Mutations in a minibinder against methylated-DNA--protein-cysteine methyltransferase

Target sequence: MTLAGHRTHTVVDSPVGPLTLVAAGGTLAGLYMRRQRHRPPEETFGEPDPEPFTEVVEQLRAYFDGRLTAFELPMVFDGTPFQRRVWAALRDIPYGETITYGQLADRIGQPGAARAVGLANGKNPIGIIVPCHRVVGSTGHLTGYGGGLATKQQLLDLERGVAGACLF

Starting binder, 73 residues: QAALRNFSPRQRRRFYRLARNFRRASAFYRRSLRRRKSSGEEGREEFRSAIRWWRRRARELRRAMRRLLRSAQ

The site on this DNA repair protein comprised the Asp13 to Pro15 loop, Phe64 and Asp65, and a helical stretch from Ala150 to Val162. The binder's second helix met it through Arg24, Phe28, Arg31 and Arg35, and its third through Glu46, Phe47, Ala50, Trp53, Trp54, Arg56 and Arg57. Broadly, aromatic rings covered the target's nonpolar patches and arginines faced its aspartates. All structures and effects on binding were computed, and none was measured.

1. Isoleucine in place of binder Ala27, with methionine in place of Arg35, was predicted to be harmless, and the start remained the running best. The pose shifted, Ile27 packed against target Ala163, and position 35 lost its salt bridge to target Asp157. The new packing may have offset that loss.

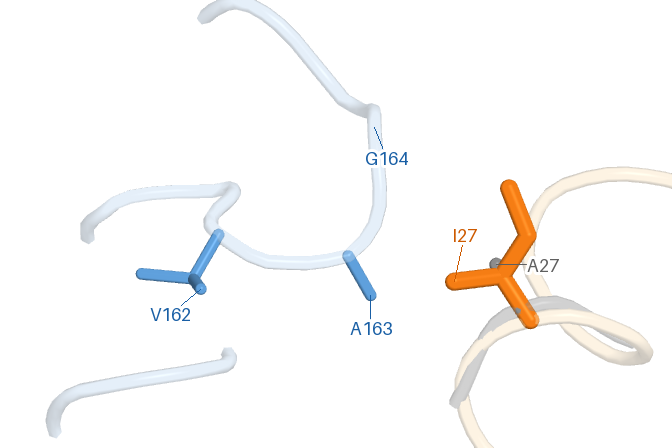
Isoleucine (orange) in place of binder Ala27 (gray), beside target Val162, Ala163 and Gly164 (blue). Here and below, any dashes link polar atoms that lie close in one sampled model; the discussion ignores those that don't recur across predictions.

2. Glutamine in place of binder Arg24 and aspartate in place of Arg57 ranked far worse. The mutant could not be placed reliably. Both arginines had engaged target Asp65, so removing two positive charges and adding a negative one plausibly turned attraction into repulsion.

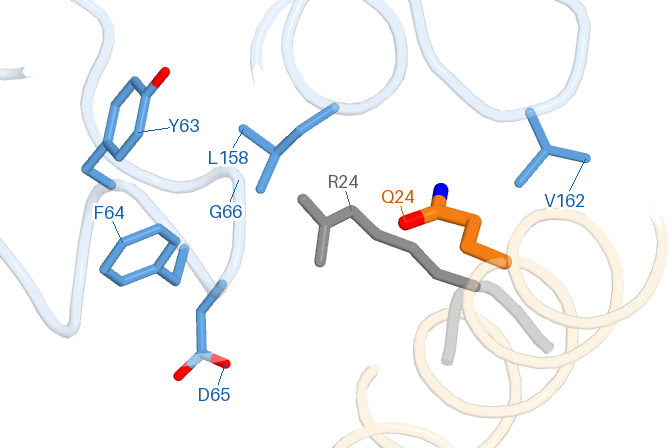
Glutamine in place of binder Arg24, laid onto the earlier pose, near target Phe64 and Asp65.

3. With tryptophan in place of binder Arg24, lysine in place of Phe28 and isoleucine in place of Arg35, the modelled interaction got weaker. In a shifted pose, Trp24 retained the hydrogen bonds to the backbone of target Phe64 and Asp65. Lys28, however, only grazed target Asp157 and Leu158, and Ile35 formed no salt bridge; either loss may have mattered.

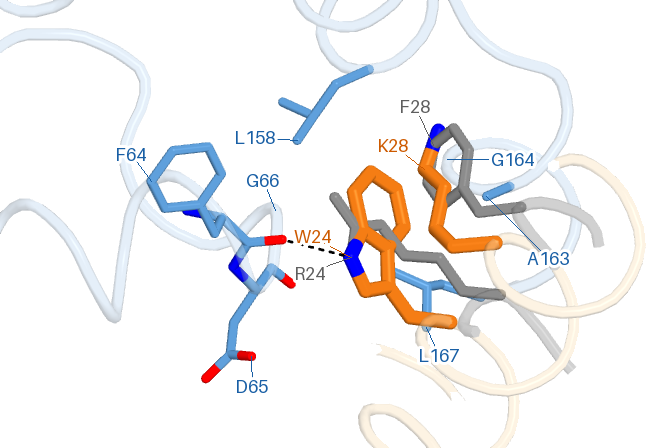
Tryptophan and lysine in place of binder Arg24 and Phe28, with target Phe64, Asp65 and Leu158.

4. Tryptophan in place of binder Phe47 was predicted to boost binding, and this mutant became the running best. The larger ring kept its packing against target Ala150 and Gln154 and also reached Gln153, probably covering the helix more fully. Binder Glu46 gained a salt bridge to target Arg35.

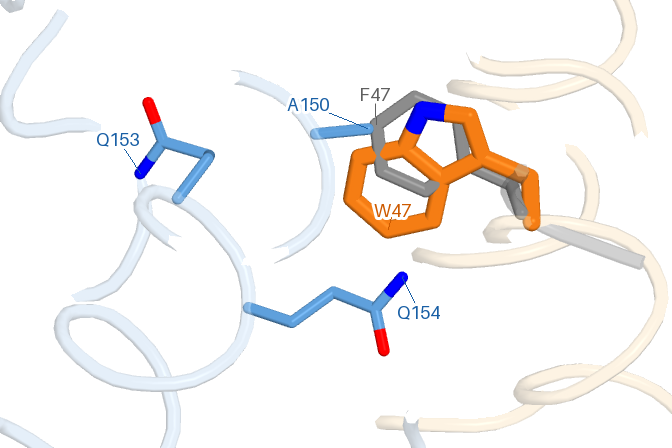
Tryptophan in place of binder Phe47, with target Ala150, Gln153 and Gln154.

5. Alanine in place of binder Ser49 and threonine in place of Ala50 were expected to hurt. Position 49 lost its faint contact with the target's Pro15 loop, while Thr50 added a hydrogen bond to target Gln154. Elsewhere, target Asp157 lost its packing with binder Phe28 and its salt bridge with binder Arg31, perhaps outweighing the gain.

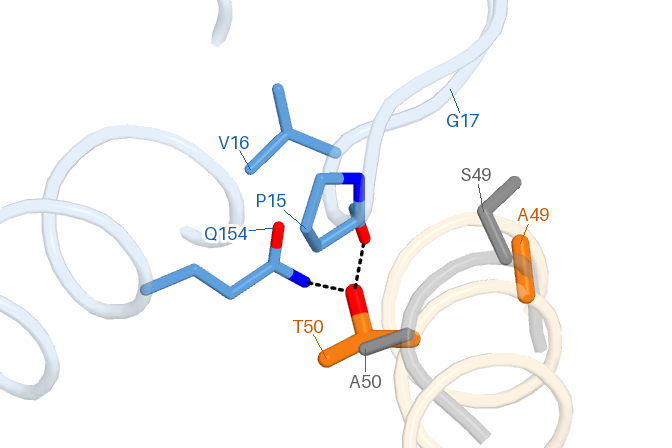
Alanine and threonine in place of binder Ser49 and Ala50, with target Pro15 and Gln154.

6. Tyrosine in place of binder Arg24, histidine in place of Phe28 and glutamine in place of Trp53 were predicted to be very harmful. No dependable pose emerged. Phe28 had covered target Leu158 and Trp53 target Pro15, and more polar replacements may have weakened both patches at once.

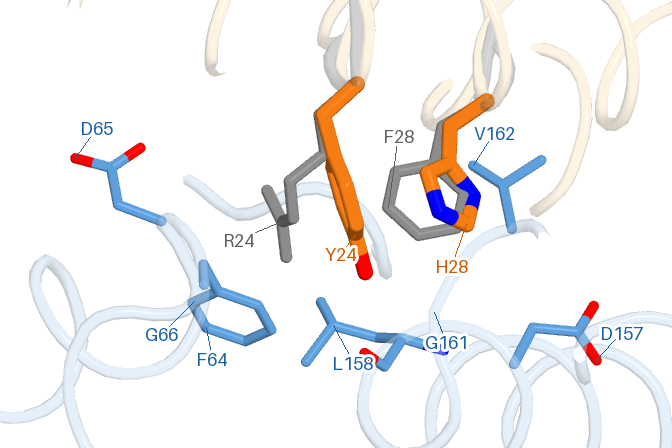
Tyrosine and histidine in place of binder Arg24 and Phe28, laid onto the earlier pose, near target Asp65 and Leu158.

7. The mutant with proline in place of binder Arg24 and histidine in place of Arg31 ranked far worse. Pro24 touched target Leu167 instead of Phe64 and Asp65, and His31 offered target Asp157 a hydrogen bond where there had been a salt bridge. Proline, lacking a backbone amide hydrogen, may also have strained the second helix.

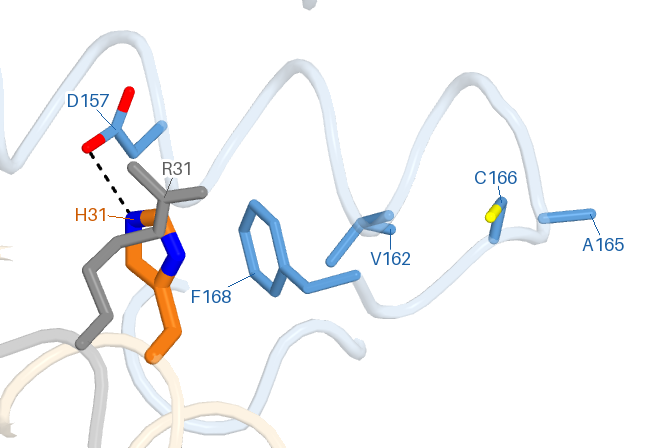
Histidine in place of binder Arg31, with target Asp157 and Phe168.

8. Asparagine in place of binder Trp53 and isoleucine in place of Trp54 were predicted to diminish binding greatly. Both rings had rested on target Pro15. The binder now took a different pose, with Asn53 making no lasting contact and Ile54 against target Gly161, suggesting that the pair had anchored it.

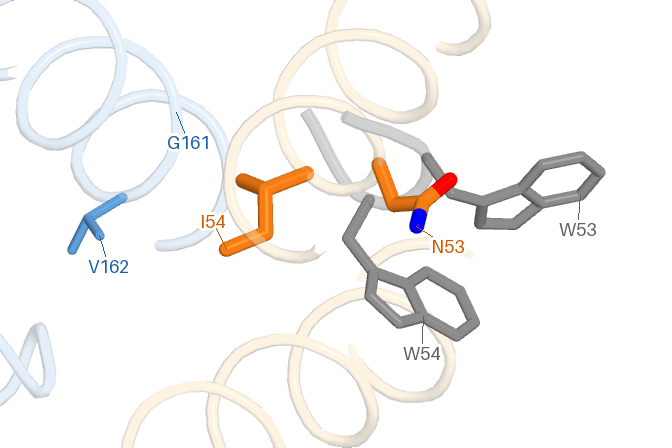
Asparagine and isoleucine in place of binder Trp53 and Trp54, near target Gly161 and Val162, with the old binder laid onto the new pose.

9. Tryptophan in place of binder Glu46 weakened the modelled interaction. The ring lay against target Arg35, Gly147 and Ala150, but gave up the salt bridge to that arginine, and binder Arg35 and Trp47 lost contact with target Gln153. Charge pairing appeared to suit this position better than bulk.

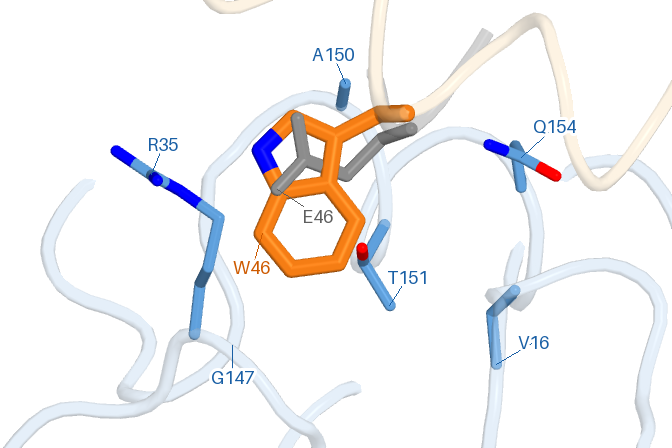
Tryptophan in place of binder Glu46, with target Arg35, Gly147 and Ala150.

10. Methionine in place of binder Arg24, phenylalanine in place of Trp47 and tyrosine in place of Arg56 were expected to hurt severely. Met24 traded target Phe64 and Asp65 for Val162, and Phe47 fell short of target Gln153. Salt bridges from binder positions 56, 31 and 46 also vanished, so the damage was possibly cumulative.

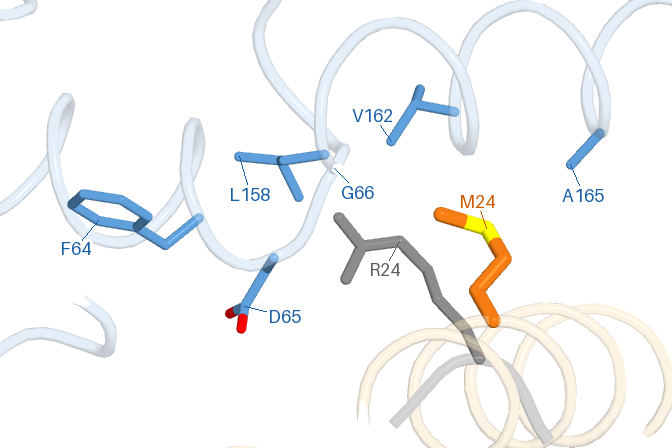
Methionine in place of binder Arg24, with target Phe64, Asp65 and Val162.

11. Leucine in place of both binder Arg17 and Arg36, with tyrosine in place of Glu46, ranked far worse. Positions 17 and 36 had no stable target contact before or after. Tyr46 exchanged the salt bridge to target Arg35 for a hydrogen bond to its backbone, but binder Glu45 took over the bridge. The contacts did not explain so large a drop.

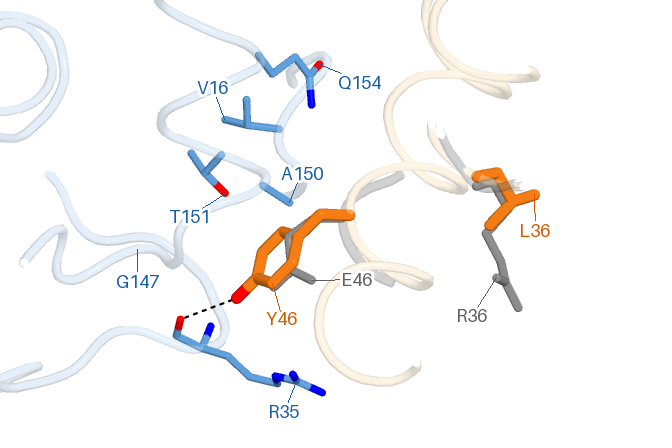
Tyrosine and leucine in place of binder Glu46 and Arg36, with target Arg35 and Ala150.

12. With phenylalanine in place of binder Glu46, isoleucine in place of Ala50 and asparagine in place of Trp54, the modelled interaction got much weaker. The pose was uncertain. Loss of the charge facing target Arg35, crowding near target Pro15 and removal of the ring over target Leu158 were all possible causes.

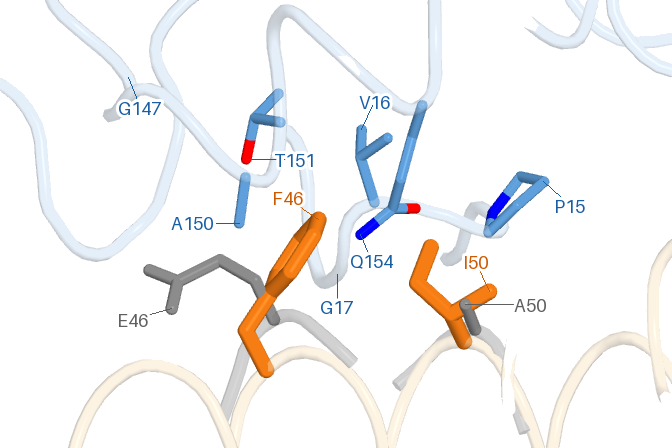
Phenylalanine and isoleucine in place of binder Glu46 and Ala50, laid onto the earlier pose, near target Pro15 and Gln154.

13. Isoleucine in place of binder Asn21 and histidine in place of Ser49 were predicted to be helpful, and both joined Trp47 in the running best. Position 21, previously unengaged, packed against target Asp65 and Arg67. Where serine had only brushed the target loop, His49 lay on its Pro15 and Gly17 and hydrogen-bonded to Asp13 and the Ser14 backbone. Either mutation could have supplied the gain, which came despite lost backbone hydrogen bonds at binder Glu46 and Ala50.

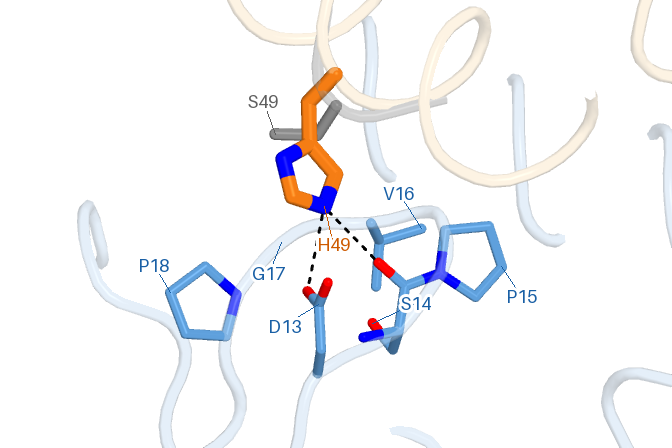
Histidine in place of binder Ser49, with target Asp13, Ser14, Pro15 and Gly17.

14. Valine in place of binder Arg24, methionine in place of Phe28 and alanine in place of Ser38 ranked better, and all three entered the running best. Val24 gave up hydrogen bonds to the target backbone but stayed against target Asp65 and Gly66 and added Phe168. Met28 still covered target Asp157 and Leu158, and Ala38 made no steady contact. Binder Trp54 exchanged target Leu158 for Phe64 and a hydrogen bond to Gln154. This repacking may have helped, although no mutation was isolated.

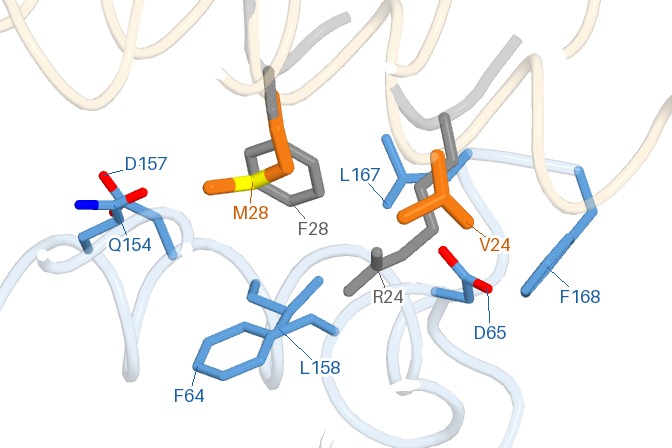
Valine and methionine in place of binder Arg24 and Phe28, with target Asp65, Leu158 and Phe168.

15. Aspartate in place of binder Glu42 and tyrosine in place of Arg56 left predicted binding about the same, and neither was kept. Loop position 42 remained unengaged. Tyr56 lost the salt bridge to target Asp13, which therefore seemed dispensable here.

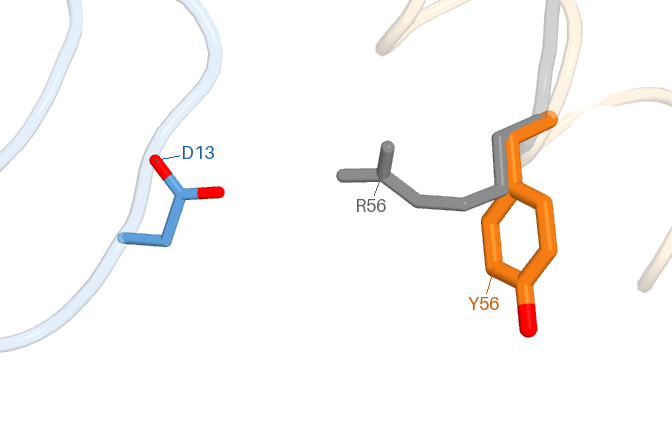
Tyrosine in place of binder Arg56, with target Asp13.

16. Glutamine in place of binder Arg17 was expected to make little difference, and the running best stood. It removed a positive charge near target Arg67 without adding a contact, suggesting that any repulsion had been mild.

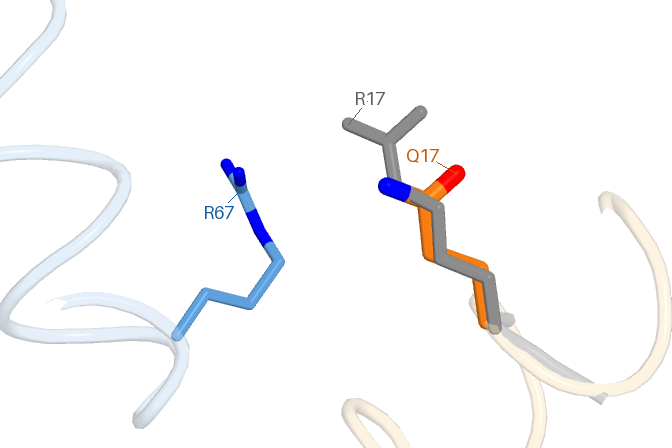
Glutamine in place of binder Arg17, with target Arg67.

17. Lysine in place of binder Ile21 ranked about level and was not adopted. Like isoleucine, it packed against target Asp65 and Arg67, despite sharing the latter's charge. Its long aliphatic stem may have offered a similar surface.

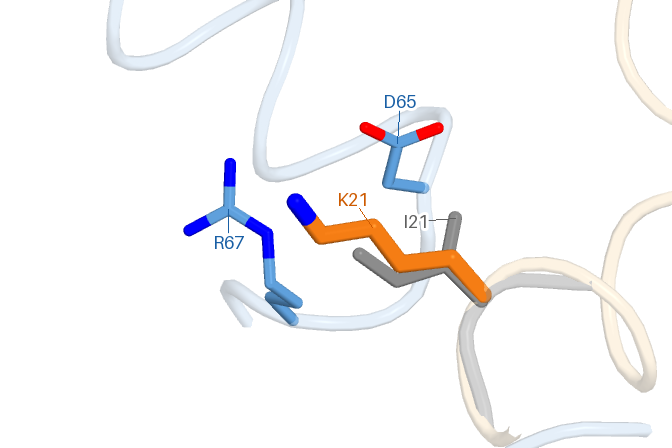
Lysine in place of binder Ile21, with target Asp65 and Arg67.

18. Valine in place of binder Trp53 was predicted to be harmless but was not carried forward. It lost contact with target Ser14 and retained Pro15, so a small nonpolar side chain apparently sufficed in this design.

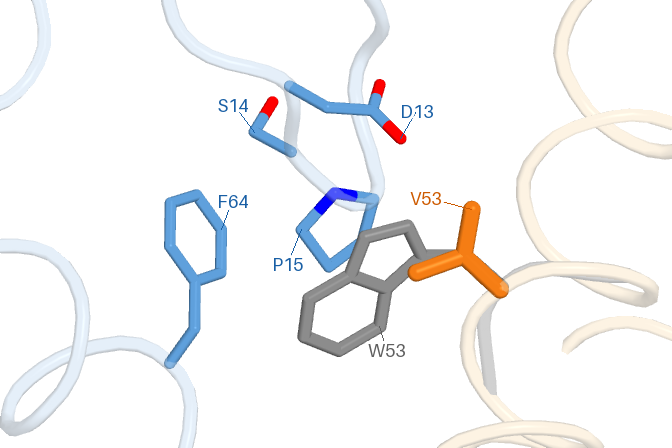
Valine in place of binder Trp53, with target Ser14 and Pro15.

The best design overall was mutant 14, carrying Ile21, Val24, Met28, Ala38, Trp47 and His49. It ranked far better than the start, and its interface was predicted with confidence.

Final binder: QAALRNFSPRQRRRFYRLARIFRVASAMYRRSLRRRKASGEEGREEWRHAIRWWRRRARELRRAMRRLLRSAQ

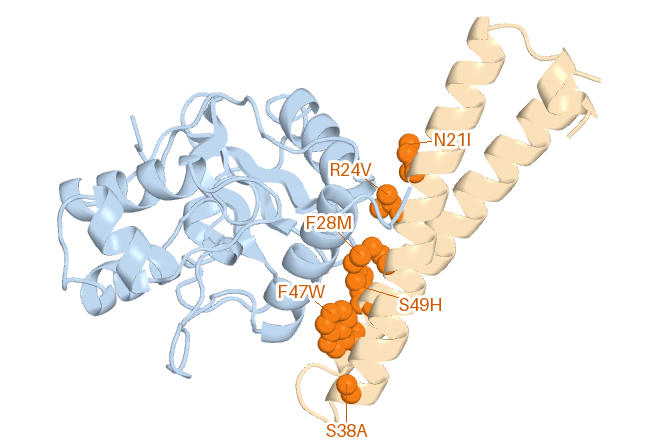
The final complex, with the target pale blue, the binder pale orange and side chains that differ from the start as orange spheres.

On the binder's third helix, the predictions favored tryptophan at 47 across target Ala150, Gln153 and Gln154, the only gain traced to a single mutation. They also favored glutamate at 46 facing target Arg35, and cover for target Pro15 from histidine at 49, a nonpolar residue at 53 and tryptophan at 54. On the second helix, they favored isoleucine or lysine at 21 and valine at 24 beside target Asp65, with a hydrophobic side chain at 28 over target Leu158. Binder Arg31 and Arg57, facing target Asp157 and Asp65, appeared worth keeping, whereas binder Arg35 and Arg56 could be replaced in some combinations.

The predictions disfavored aromatic residues at binder position 46. They also went against proline at 24, lysine or histidine at 28, branched residues at 50, smaller residues at 54 and an acid at 57, although each of these was tried only alongside other mutations.